Reshaping a minibinder for glutathione S-transferase U3

The target, glutathione S-transferase U3 from Arabidopsis thaliana: MAEKEEGVKLIGSWASPFSRRVEMALKLKGVPYDYLDEDYLVVKSPLLLQLNPVYKKVPVLVHNGKILPESQLILEYIDQTWTNNPILPQSPYDKAMARFWAKFVDEQVTMIGLRSLVKSEKRIDVAIEEVQELIMLLENQITGKKLFGGETIGFLDMVVGSMIPFCLARAWEGMGIDMIPEEKFPELNRWIKNLKEIEIVRECIPDREKHIEHMMKIVGRIKAV

The starting binder, 78 residues long: SMIDDIIELFENIKKLMNPKDQKKTDDFIRRLRRIKRTGDGEEFARLLYELKAAAESGSSEFRYMYFVVLFMIEVLLF

This is the structural model for those sequences.
């Protein structure tokens, strides 16, 4: 019955890899949605504080009046709600392992990468090696596969893709460092090329220069707290 | 906070700089402390544009600082 179907709203930020992955999932499912851009990096909007008072972060999905924070949980909700073009693998074991690697990416790879850059307590070459050791585990996981999802884009492609090549590696590239050199990571580099062939990835991952310009614009509208 | 992390980064990198660049970095740090207190996002944006300009002049220290701040914004604030 269509009277229970309400609009889908995504509160997000163009600058956020976490929001980019949710948009990929909605586009893959063909779900129409209203996108509400959160312009306030430091002082969060009253709407965001109302919708996600616990973490006060984007993305937040609103569907039929139900509010869901946390990008990886939102991806699972989208996949369970709209069953076309499955995002997660079917077997319980493969599903669990996709969640394991997604958690590893957002918590370990991202965390260590950031901490190494900020603290400078280690030599930069040691920091590079530590991050690359973690990335090598992902290289092993993509070896022999077109995508982490197999023949079609899946959950881990959306999580790893938004974070590793288009966020973390761009930061290191800006500093003159190729974090994912082809000679060391041939399978991940092949995977990145495969990702870029997918239209929803190109639509959701901005050109590097436009991304930086957008970041500077939204920073100028921020009130720091 | 993110501003505190940026200040820590700038203090650490300052130790590697010549005296002229140290003075410029001290100015950035002073402005960041004021931005944290006042919530002035326009001043934060001006600081970032100045840091971008310093990074484009070829200084590896300012380039490092600039791109780490962009990365922080992407992953810590959203």
């Amino acid at each position: 019955m269509a009277e229970k179907e309400e609009g889908v709203k995504l509160i997000g930020s163009w600058a956020s890899p976490f929001s980019r992955r949710v948009e990929m999932a909605l586009k893959l499912k063909g779900v129409p949605y209203d996108y509400l851009d959160e312009d306030y990096l430091v002082v969060k909007s009253p709407l965001l504080l109302q919708l996600n008072p616990v973490y006060k972060k984007v993305p937040v999905l609103v569907h039929n009046g139900k509010i869901l924070p946390e990008s990886q949980l939102i991806l699972e909700y989208i996949d369970q709600t709209w069953t076309n073009n499955p995002i997660l693998p079917q077997s319980p074991y493969d599903k669990a392992m996709a969640r394991f690697w997604a958690k590893f990416v957002d918590e370990q790879v991202t965390m260590i990468g950031l901490r190494s850059l900020v603290k400078s307590e280690k030599r930069i070459d040691v920091a590079i090696e530590e991050v690359q050791e973690l990335i090598m585990l992902l290289e092993n996981q993509i070896t022999g596969k077109k995508l982490f999802g197999g023949e079609t884009i899946g959950f881990l492609d959306m999580v790893v893709g938004s974070m590793i090549p288009f966020c973390l590696a761009r930061a290191w590239e800006g500093m003159g460092i190729d974090m994912i050199p082809e000679e060391k990571f041939p399978e991940l580099n092949r995977w990145i090329k495969n990702l870029k062939e997918i239209e929803i990835v190109r639509e959701c991952i901005p050109d590097r220069e436009k991304h930086i310009e957008h970041m500077m614009k939204i920073v100028g509208r921020i009130k720091a707290v | 906070s993110m501003i505190d992390d940026i200040i820590e980064l700038f203090e650490n990198i300052k130790k590697l700089m010549n005296p002229k660049d140290q003075k410029k970095t001290d100015d950035f740090i002073r402005r960041l402390r004021r931005i944290k207190r006042t919530g002035d996002g326009e001043e934060f944006a001006r600081l970032l544009y100045e840091l971008k300009a310093a990074a484009e002049s070829g200084s590896s220290e300012f380039r490092y600082m600039y791109f780490v701040v962009l990365f922080m914004i992407e992953v810590l604030l959203f």

The site is largely helical and hydrophobic. The binder's fourth helix lies against target Leu114, Leu117 and Ala171, its third meets Met216 and Val219, and its tail reaches Leu41 and Lys44. All structures and outcomes here are model predictions, so experiments might disagree.

Each variant modifies the working design, the best so far. Substituted residues belong to the binder, and the residues they touch belong to the target.

Variant 1. Problem: Arg63 hydrogen-bonds to target Gly174, Tyr66 grazes Ile212 and Met216, and Met72 touches Val118. What do glutamine in place of Arg63, phenylalanine in place of Tyr66 and leucine in place of Met72 do to binding? Solution: They greatly impair predicted binding. No reliable pose emerges, and the old contacts don't reveal why.

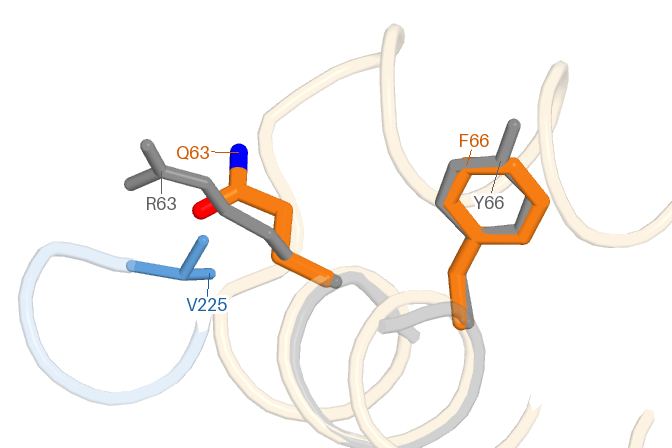
Gln63 and Phe66 near target Val225, with the old binder overlaid on the new pose; old side chains are gray, new ones orange and target residues blue. Throughout, dashed lines are the polar contacts of just the one model drawn; the discussion ignores those that don't recur across predictions.

Variant 2. Problem: Thr38 has no steady partner, Leu48 touches target Met216 and Val219, Tyr64 meets Leu117 and Met175, and Leu76 meets Leu114. Is binding worse with tryptophan in place of Thr38 and Leu76, valine in place of Leu48 and leucine in place of Tyr64? Solution: Yes, it is predicted to be far worse. Placement becomes uncertain, perhaps because two contacting side chains shrink while another swells.

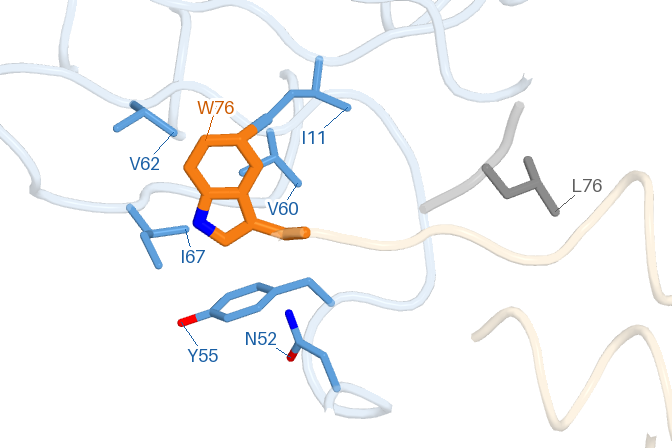
Trp76 near target Asn52, Tyr55 and Val60, old binder overlaid.

Variant 3. Problem: Ala45 touches target Val219, Arg63 meets Gly174, and Val75 meets Thr110. Would serine in place of Ala45, asparagine in place of Arg63 and glutamate in place of Val75 outcompete the working design? Solution: No, this variant is expected to lose badly. It finds no convincing pose; burying a charge at position 75 may be costly.

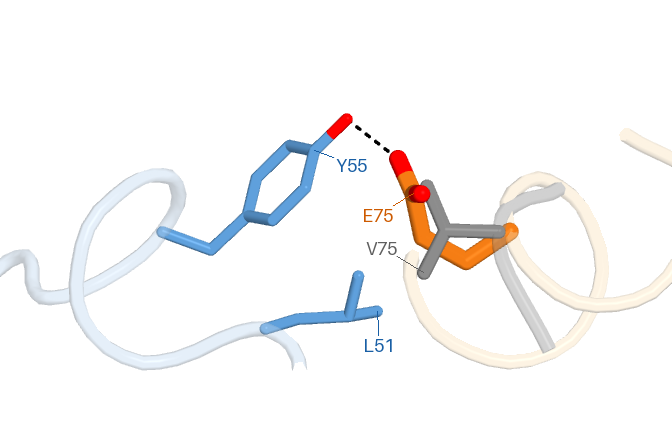
Glu75 near target Leu51 and Tyr55, old binder overlaid.

Variant 4. Problem: Glu11 and Lys20 lack steady contacts, Tyr49 touches target Met216, and Phe67 meets Gly174 and Arg208. Will arginine in place of Glu11 and Tyr49, glutamate in place of Lys20 and tyrosine in place of Phe67 strengthen engagement? Solution: No, modelled engagement is much weaker. The pose is unresolved, possibly because two packing positions become more polar.

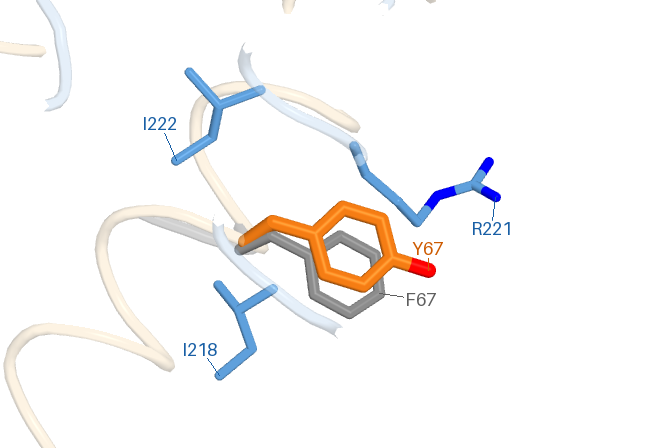
Tyr67 near target Ile218, Arg221 and Ile222, old binder overlaid.

Variant 5. Problem: Phe71 nestles among target Leu114, Leu117 and Leu168, Tyr49 touches Met216, Phe67 meets Gly174, and Ile6 has no steady partner. Could valine in place of Ile6, glutamate in place of Tyr49, serine in place of Phe67 and tryptophan in place of Phe71 tighten the hold? Solution: No, the predicted hold is far looser, with no dependable pose. Trading two aromatics for polar groups may sacrifice packing.

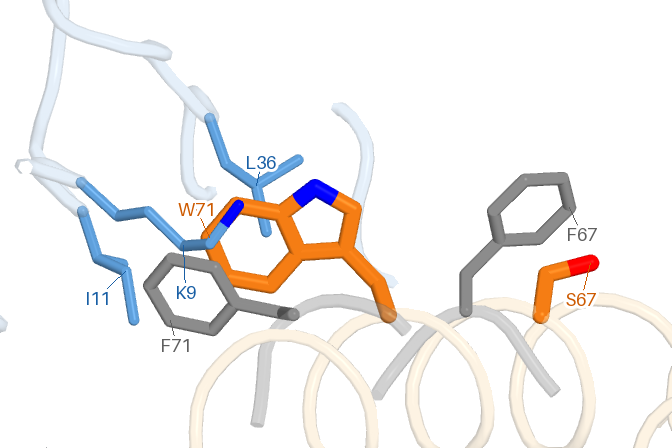
Trp71 and Ser67 near target Lys9, Ile11 and Leu36, old binder overlaid.

Variant 6. Problem: Arg63 and Phe67 meet target Gly174, Phe71 occupies the leucine patch, and Leu77 touches Leu41 and Lys44. How do glutamine in place of Arg63, alanine in place of Phe67, tryptophan in place of Phe71 and tyrosine in place of Leu77 affect binding? Solution: They greatly improve predicted binding, and all four enter the working design. Gln63 hydrogen-bonds to Met175's backbone, Ala67 fits against Ala171 and Trp172, and Trp71 keeps the leucines while reaching Thr110 and Gly113. Tyr77 preserves the old contacts. Small alanine may let the larger ring settle one helical turn away, though no substitution is tested alone.

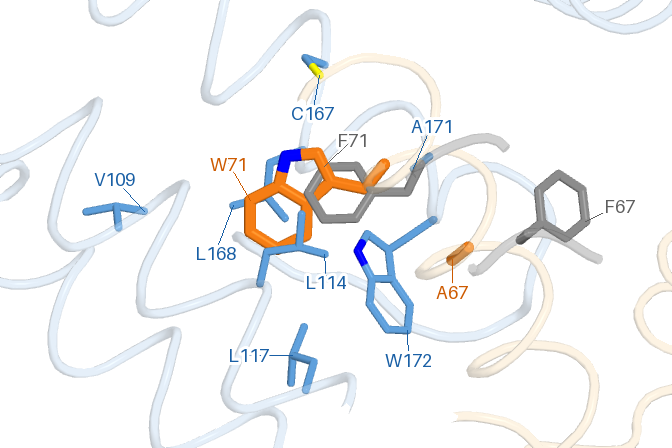
Trp71 and Ala67 with target Leu114, Leu117, Ala171 and Trp172.

Variant 7. Problem: Ile13 grazes target Ser120, Gln63 and Tyr66 touch Met175, and Met72 meets Leu114 and Val118. Is binding worse with valine in place of Ile13, arginine in place of Gln63, tryptophan in place of Tyr66 and alanine in place of Met72? Solution: Yes, computed binding is far worse. No clear pose remains; alanine may be too short to cover Leu114 and Val118.

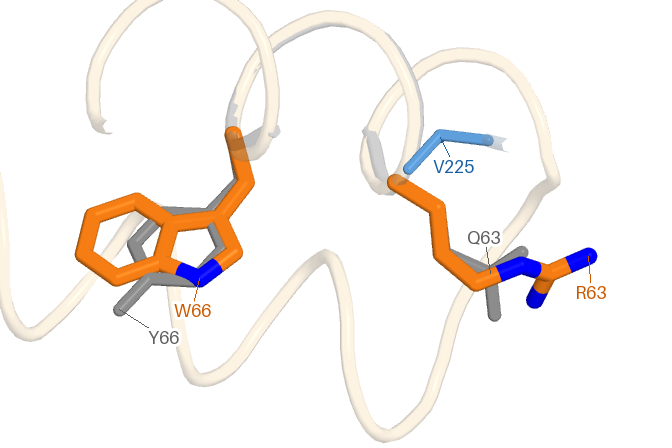
Arg63 and Trp66 near target Val225, old binder overlaid.

Variant 8. Problem: Met2 touches target Leu41, while Gly39 and Gly41 skim Ile222. Would isoleucine in place of Met2 and tyrosine in place of both glycines outcompete the working design? Solution: No, it is predicted to lose heavily. Ile2 only brushes Leu41, and Tyr39 has no steady partner. Tyr41 meets Ile222, but binder Phe44 loses Val219 and Ile222, suggesting that added bulk displaces the third helix.

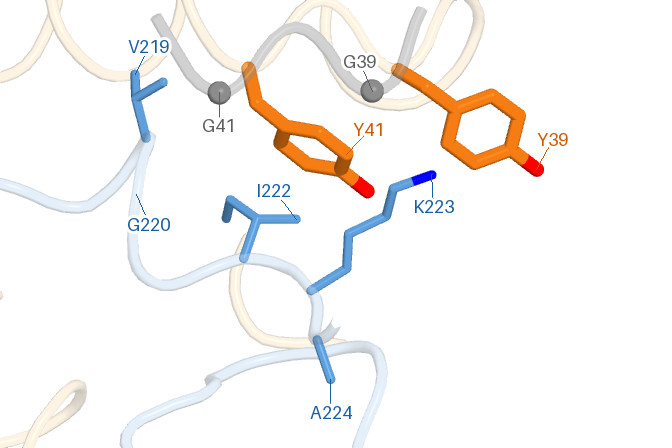
Tyr41 and Tyr39 with target Val219, Ile222 and Ala224.

Variant 9. Problem: Phe44 touches target Val219 and Ile222, Trp71 and Met72 share Leu114, and Val75 meets Phe18, Thr110 and Met163. Will leucine in place of Phe44 and Trp71, valine in place of Met72 and tryptophan in place of Val75 strengthen engagement? Solution: No, predicted engagement is far weaker, and placement is unreliable. Position 75 may be overfilled while the others are underfilled.

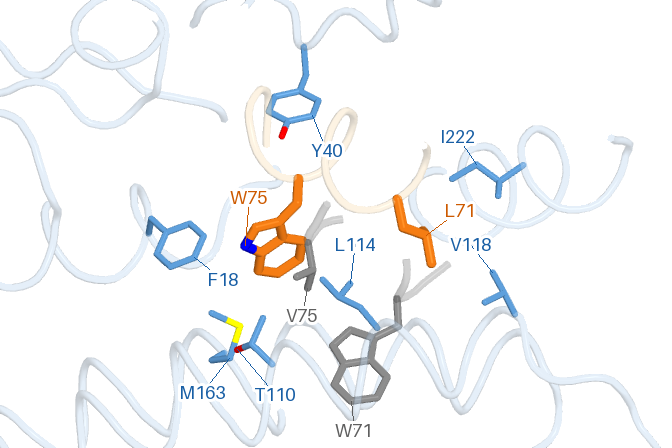
Trp75 and Leu71 with target Phe18, Thr110 and Leu114.

Variant 10. Problem: Glu11 and Asp27 lack steady contacts, while Tyr66 rests on target Met175 and Met216. Could glutamine in place of Glu11, arginine in place of Asp27 and phenylalanine in place of Tyr66 tighten the hold? Solution: No, the modelled hold stays similar, so the working design stands. Phe66 retains both methionines, suggesting the hydroxyl is dispensable.

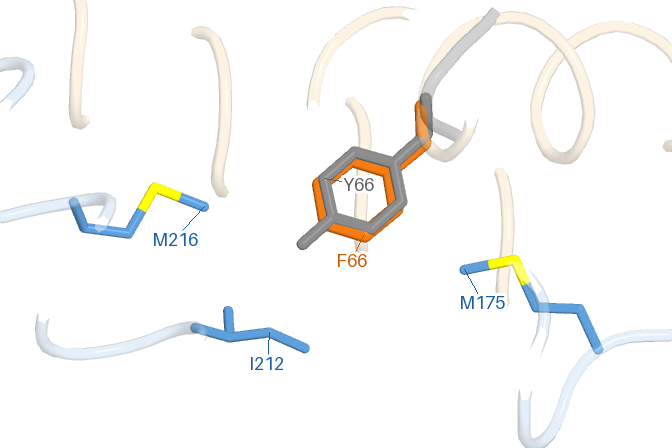
Phe66 with target Met175, Ile212 and Met216.

Variant 11. Problem: Ala67 and Leu70 touch target Ala171, Trp71 covers the leucine patch, and Glu74 meets Cys167, His211 and Met215. What do serine in place of Ala67, methionine in place of Leu70, phenylalanine in place of Trp71 and glutamine in place of Glu74 do to binding? Solution: They severely impair predicted binding. The pose is uncertain; a smaller ring and lost charge could both contribute.

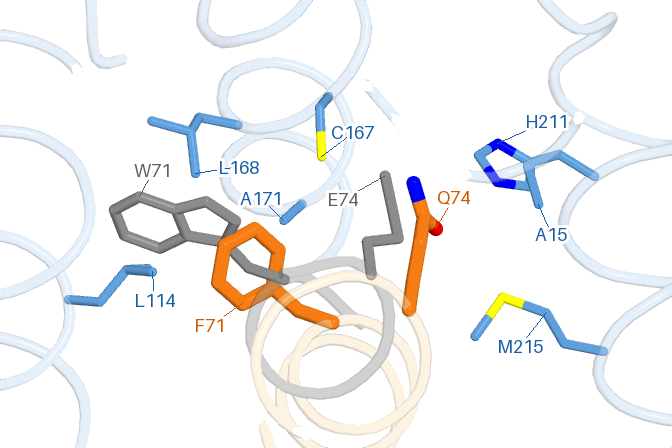
Phe71 and Gln74 with target Leu114, Cys167 and His211.

Variant 12. Problem: Asp27 has no steady partner, Trp71 spans target Thr110 and the leucines, and Glu74 adjoins His211. Is binding worse with glycine in place of Asp27, phenylalanine in place of Trp71 and glutamine in place of Glu74? Solution: Yes, it is computed to be far worse, again without a trustworthy pose. Suspicion falls on the pair shared with variant 11, although glycine could also destabilize the second helix.

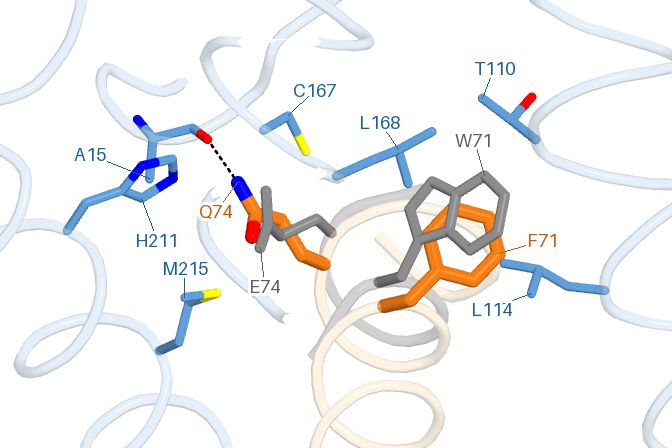
Phe71 and Gln74 with target Thr110, Leu168 and His211.

Variant 13. Problem: Tyr49 touches target Met216, Trp71 the leucines, Glu74 His211, and Phe78's backbone hydrogen-bonds to Lys44 and Val58. Would glutamate in place of Tyr49, phenylalanine in place of Trp71, methionine in place of Glu74 and tyrosine in place of Phe78 outcompete the working design? Solution: No, it is expected to fall far behind. Glu49 scarcely reaches Met216, Phe71 misses Thr110 and Gly113, and Met74 leaves His211. Tyr78 trades both hydrogen bonds for one to Ala15's backbone. Several anchors seem to loosen together.

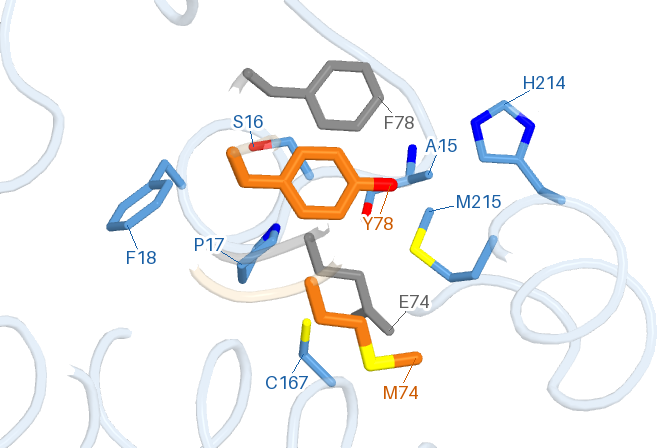
Tyr78 and Met74 with target Ala15, Phe18, Cys167 and Met215.

Variant 14. Problem: Gln63 and Tyr66 touch target Met175, Trp71 the leucines, and Tyr77 Leu41. Will arginine in place of Gln63, phenylalanine in place of Tyr66 and Trp71, and leucine in place of Tyr77 strengthen engagement? Solution: No, predicted engagement is much weaker, with no settled pose. Only Ala67 survives from variant 6, suggesting it cannot deliver that gain alone.

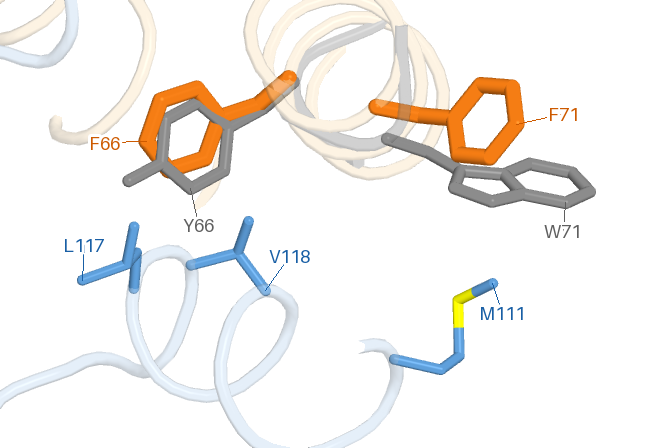
Phe71 and Phe66 near target Met111, Leu117 and Val118, old binder overlaid.

Variant 15. Problem: On the first helix, Met2 touches target Leu41, Leu9 meets Val118, and Asn12 hydrogen-bonds to the backbone of Val118 and Lys119. Could tryptophan in place of all three tighten the hold? Solution: No, the computed hold is far looser. Placement is doubtful; the rings may crowd this edge while sacrificing asparagine's hydrogen bonds.

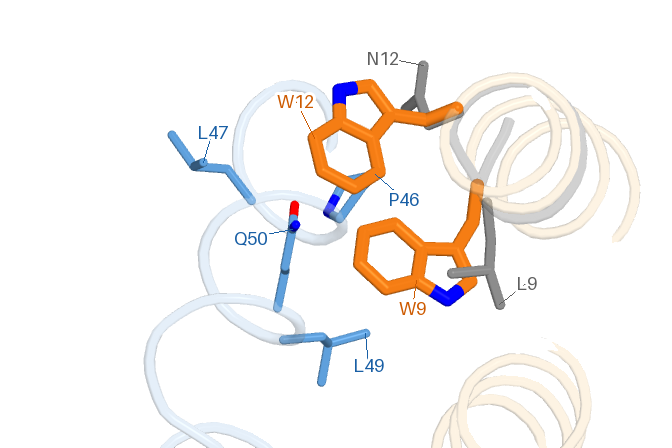
Trp9 and Trp12 near target Pro46, Leu47 and Gln50, old binder overlaid.

Variant 16. Problem: Lys24 and Ser59 lack steady contacts, while Met72 touches target Leu114 and Val118. How do isoleucine in place of Lys24, valine in place of Ser59 and leucine in place of Met72 affect binding? Solution: They slightly improve predicted binding, and all three carry forward. Leu72 keeps the same partners, and the other two stay off the interface, so the contacts don't explain the gain.

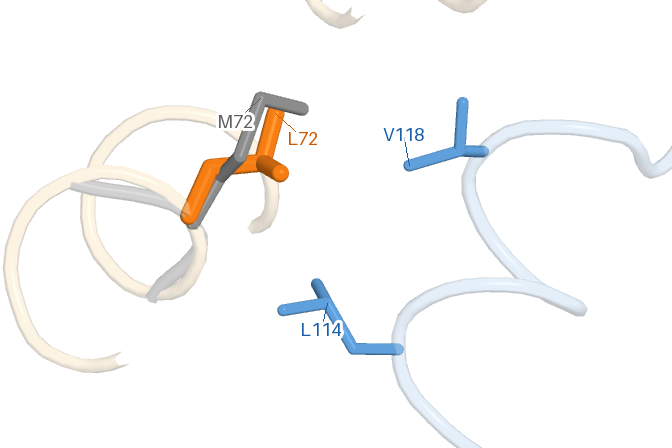
Leu72 with target Leu114 and Val118.

Variant 17. Problem: Ile13 and Arg34 have no steady partners, and Tyr66 now rests on target Met175 alone. Is binding worse with threonine in place of Ile13, lysine in place of Arg34 and phenylalanine in place of Tyr66? Solution: No, it is predicted to be better, and all three join the working design. Phe66 bridges Met175 and Met216, while binder Lys52 gains Ile212. A nonpolar ring plausibly suits the methionines, but variant 10 includes it without benefit, so the accompanying changes may matter.

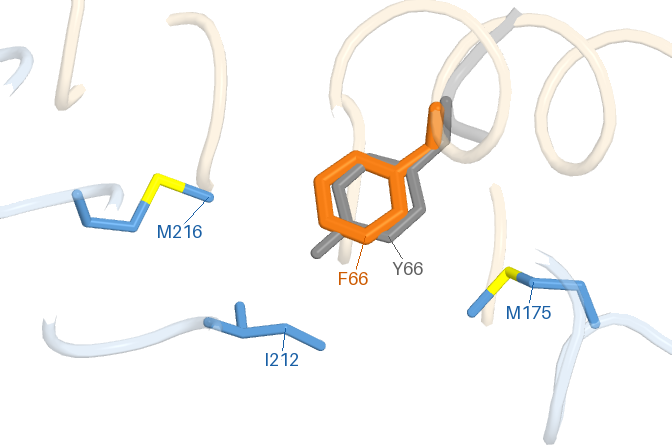
Phe66 with target Met175, Ile212 and Met216.

Variant 18. Problem: Val68 touches target Leu117 and Trp172, Leu70 meets Ala171 and Ile212, and Ile73 meets Leu41 and Met215. Would isoleucine in place of Val68, phenylalanine in place of Leu70 and tyrosine in place of Ile73 outcompete the working design? Solution: No, it is expected to lose. Ile68 keeps its partners and Phe70 adds Arg170, His211 and Met215, but Tyr73 leaves Leu41 for Ile218 and Val219. Binder Met2 loses Leu41 and binder Leu48 loses Met216, so the bulkier rings may pry other contacts apart.

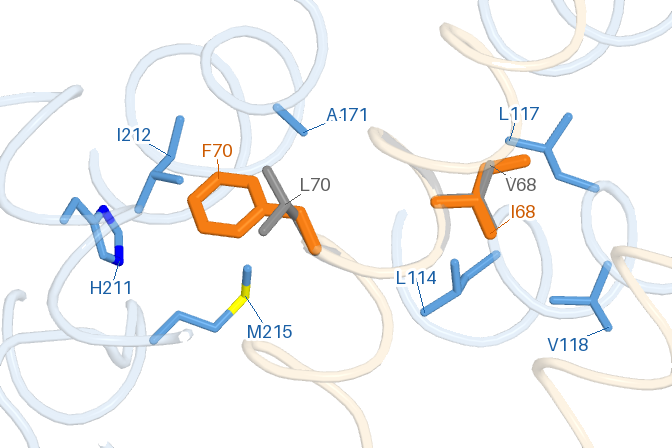
Phe70 and Ile68 with target Leu117, Ala171 and His211.

Variant 19. Problem: Gly41 shares a backbone hydrogen bond with target Ile222, Tyr64 touches Leu117, Ile124, Ile128 and Trp172, and Ala67 meets Ala171 and Trp172. Will methionine in place of Gly41 and Ala67, with valine in place of Tyr64, strengthen engagement? Solution: No, modelled engagement is far weaker, without a credible pose. Methionine may crowd close approaches, while valine probably lacks tyrosine's reach.

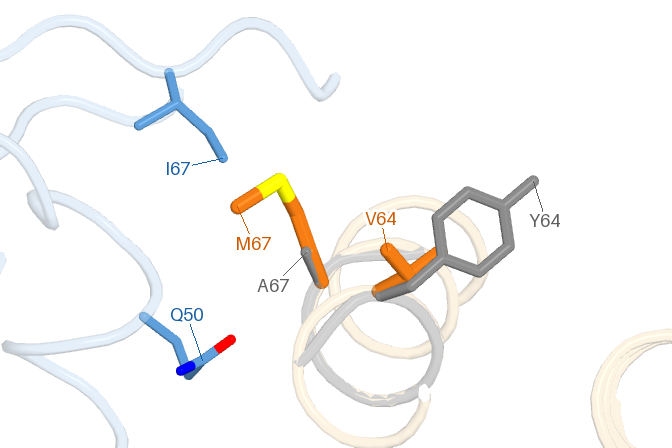
Val64 and Met67 near target Gln50 and Ile67, old binder overlaid.

The best design is variant 17, which includes the substitutions from variants 6 and 16 and is predicted to bind far better than the start, with a confidently modelled interface.

Its sequence: SMIDDIIELFENTKKLMNPKDQKITDDFIRRLRKIKRTGDGEEFARLLYELKAAAESGVSEFQYMFAVVLWLIEVLYF

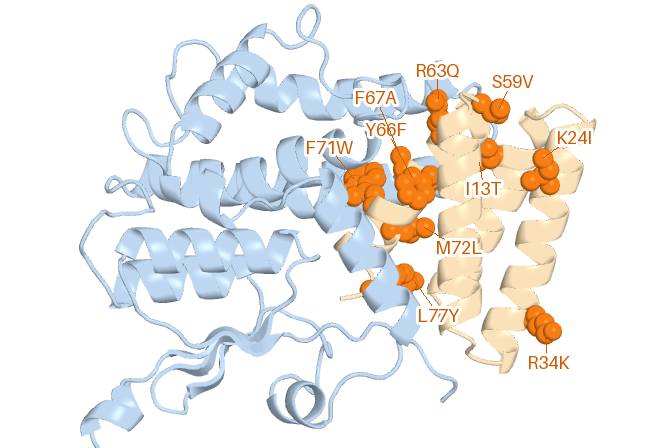
The final complex, with the target pale blue, the binder pale orange and side chains that differ from the start as orange spheres.

The predictions favor a closely fitted, mostly hydrophobic fourth helix: large Trp71 on the target's leucine patch, small Ala67 against Ala171 and Trp172, aromatics at 64 and 66, and moderate aliphatic side chains at 68, 70, 72, 73 and 75. They also favor keeping binder Gln63 beside target Met175 and binder Glu74 beside target His211. Around that core, binder Phe44, Leu48 and Tyr49 cover the target's Met216 to Ile222 stretch, while binder Asn12 and the backbones of Gly41 and the tail supply hydrogen bonds.

They disfavor shrinking binder residue 64 or 71, adding bulk at 41, 67 or 75, loading the first helix with tryptophan, and putting charge at 49 or 75. Because the substitutions come in groups, each of these preferences remains an inference.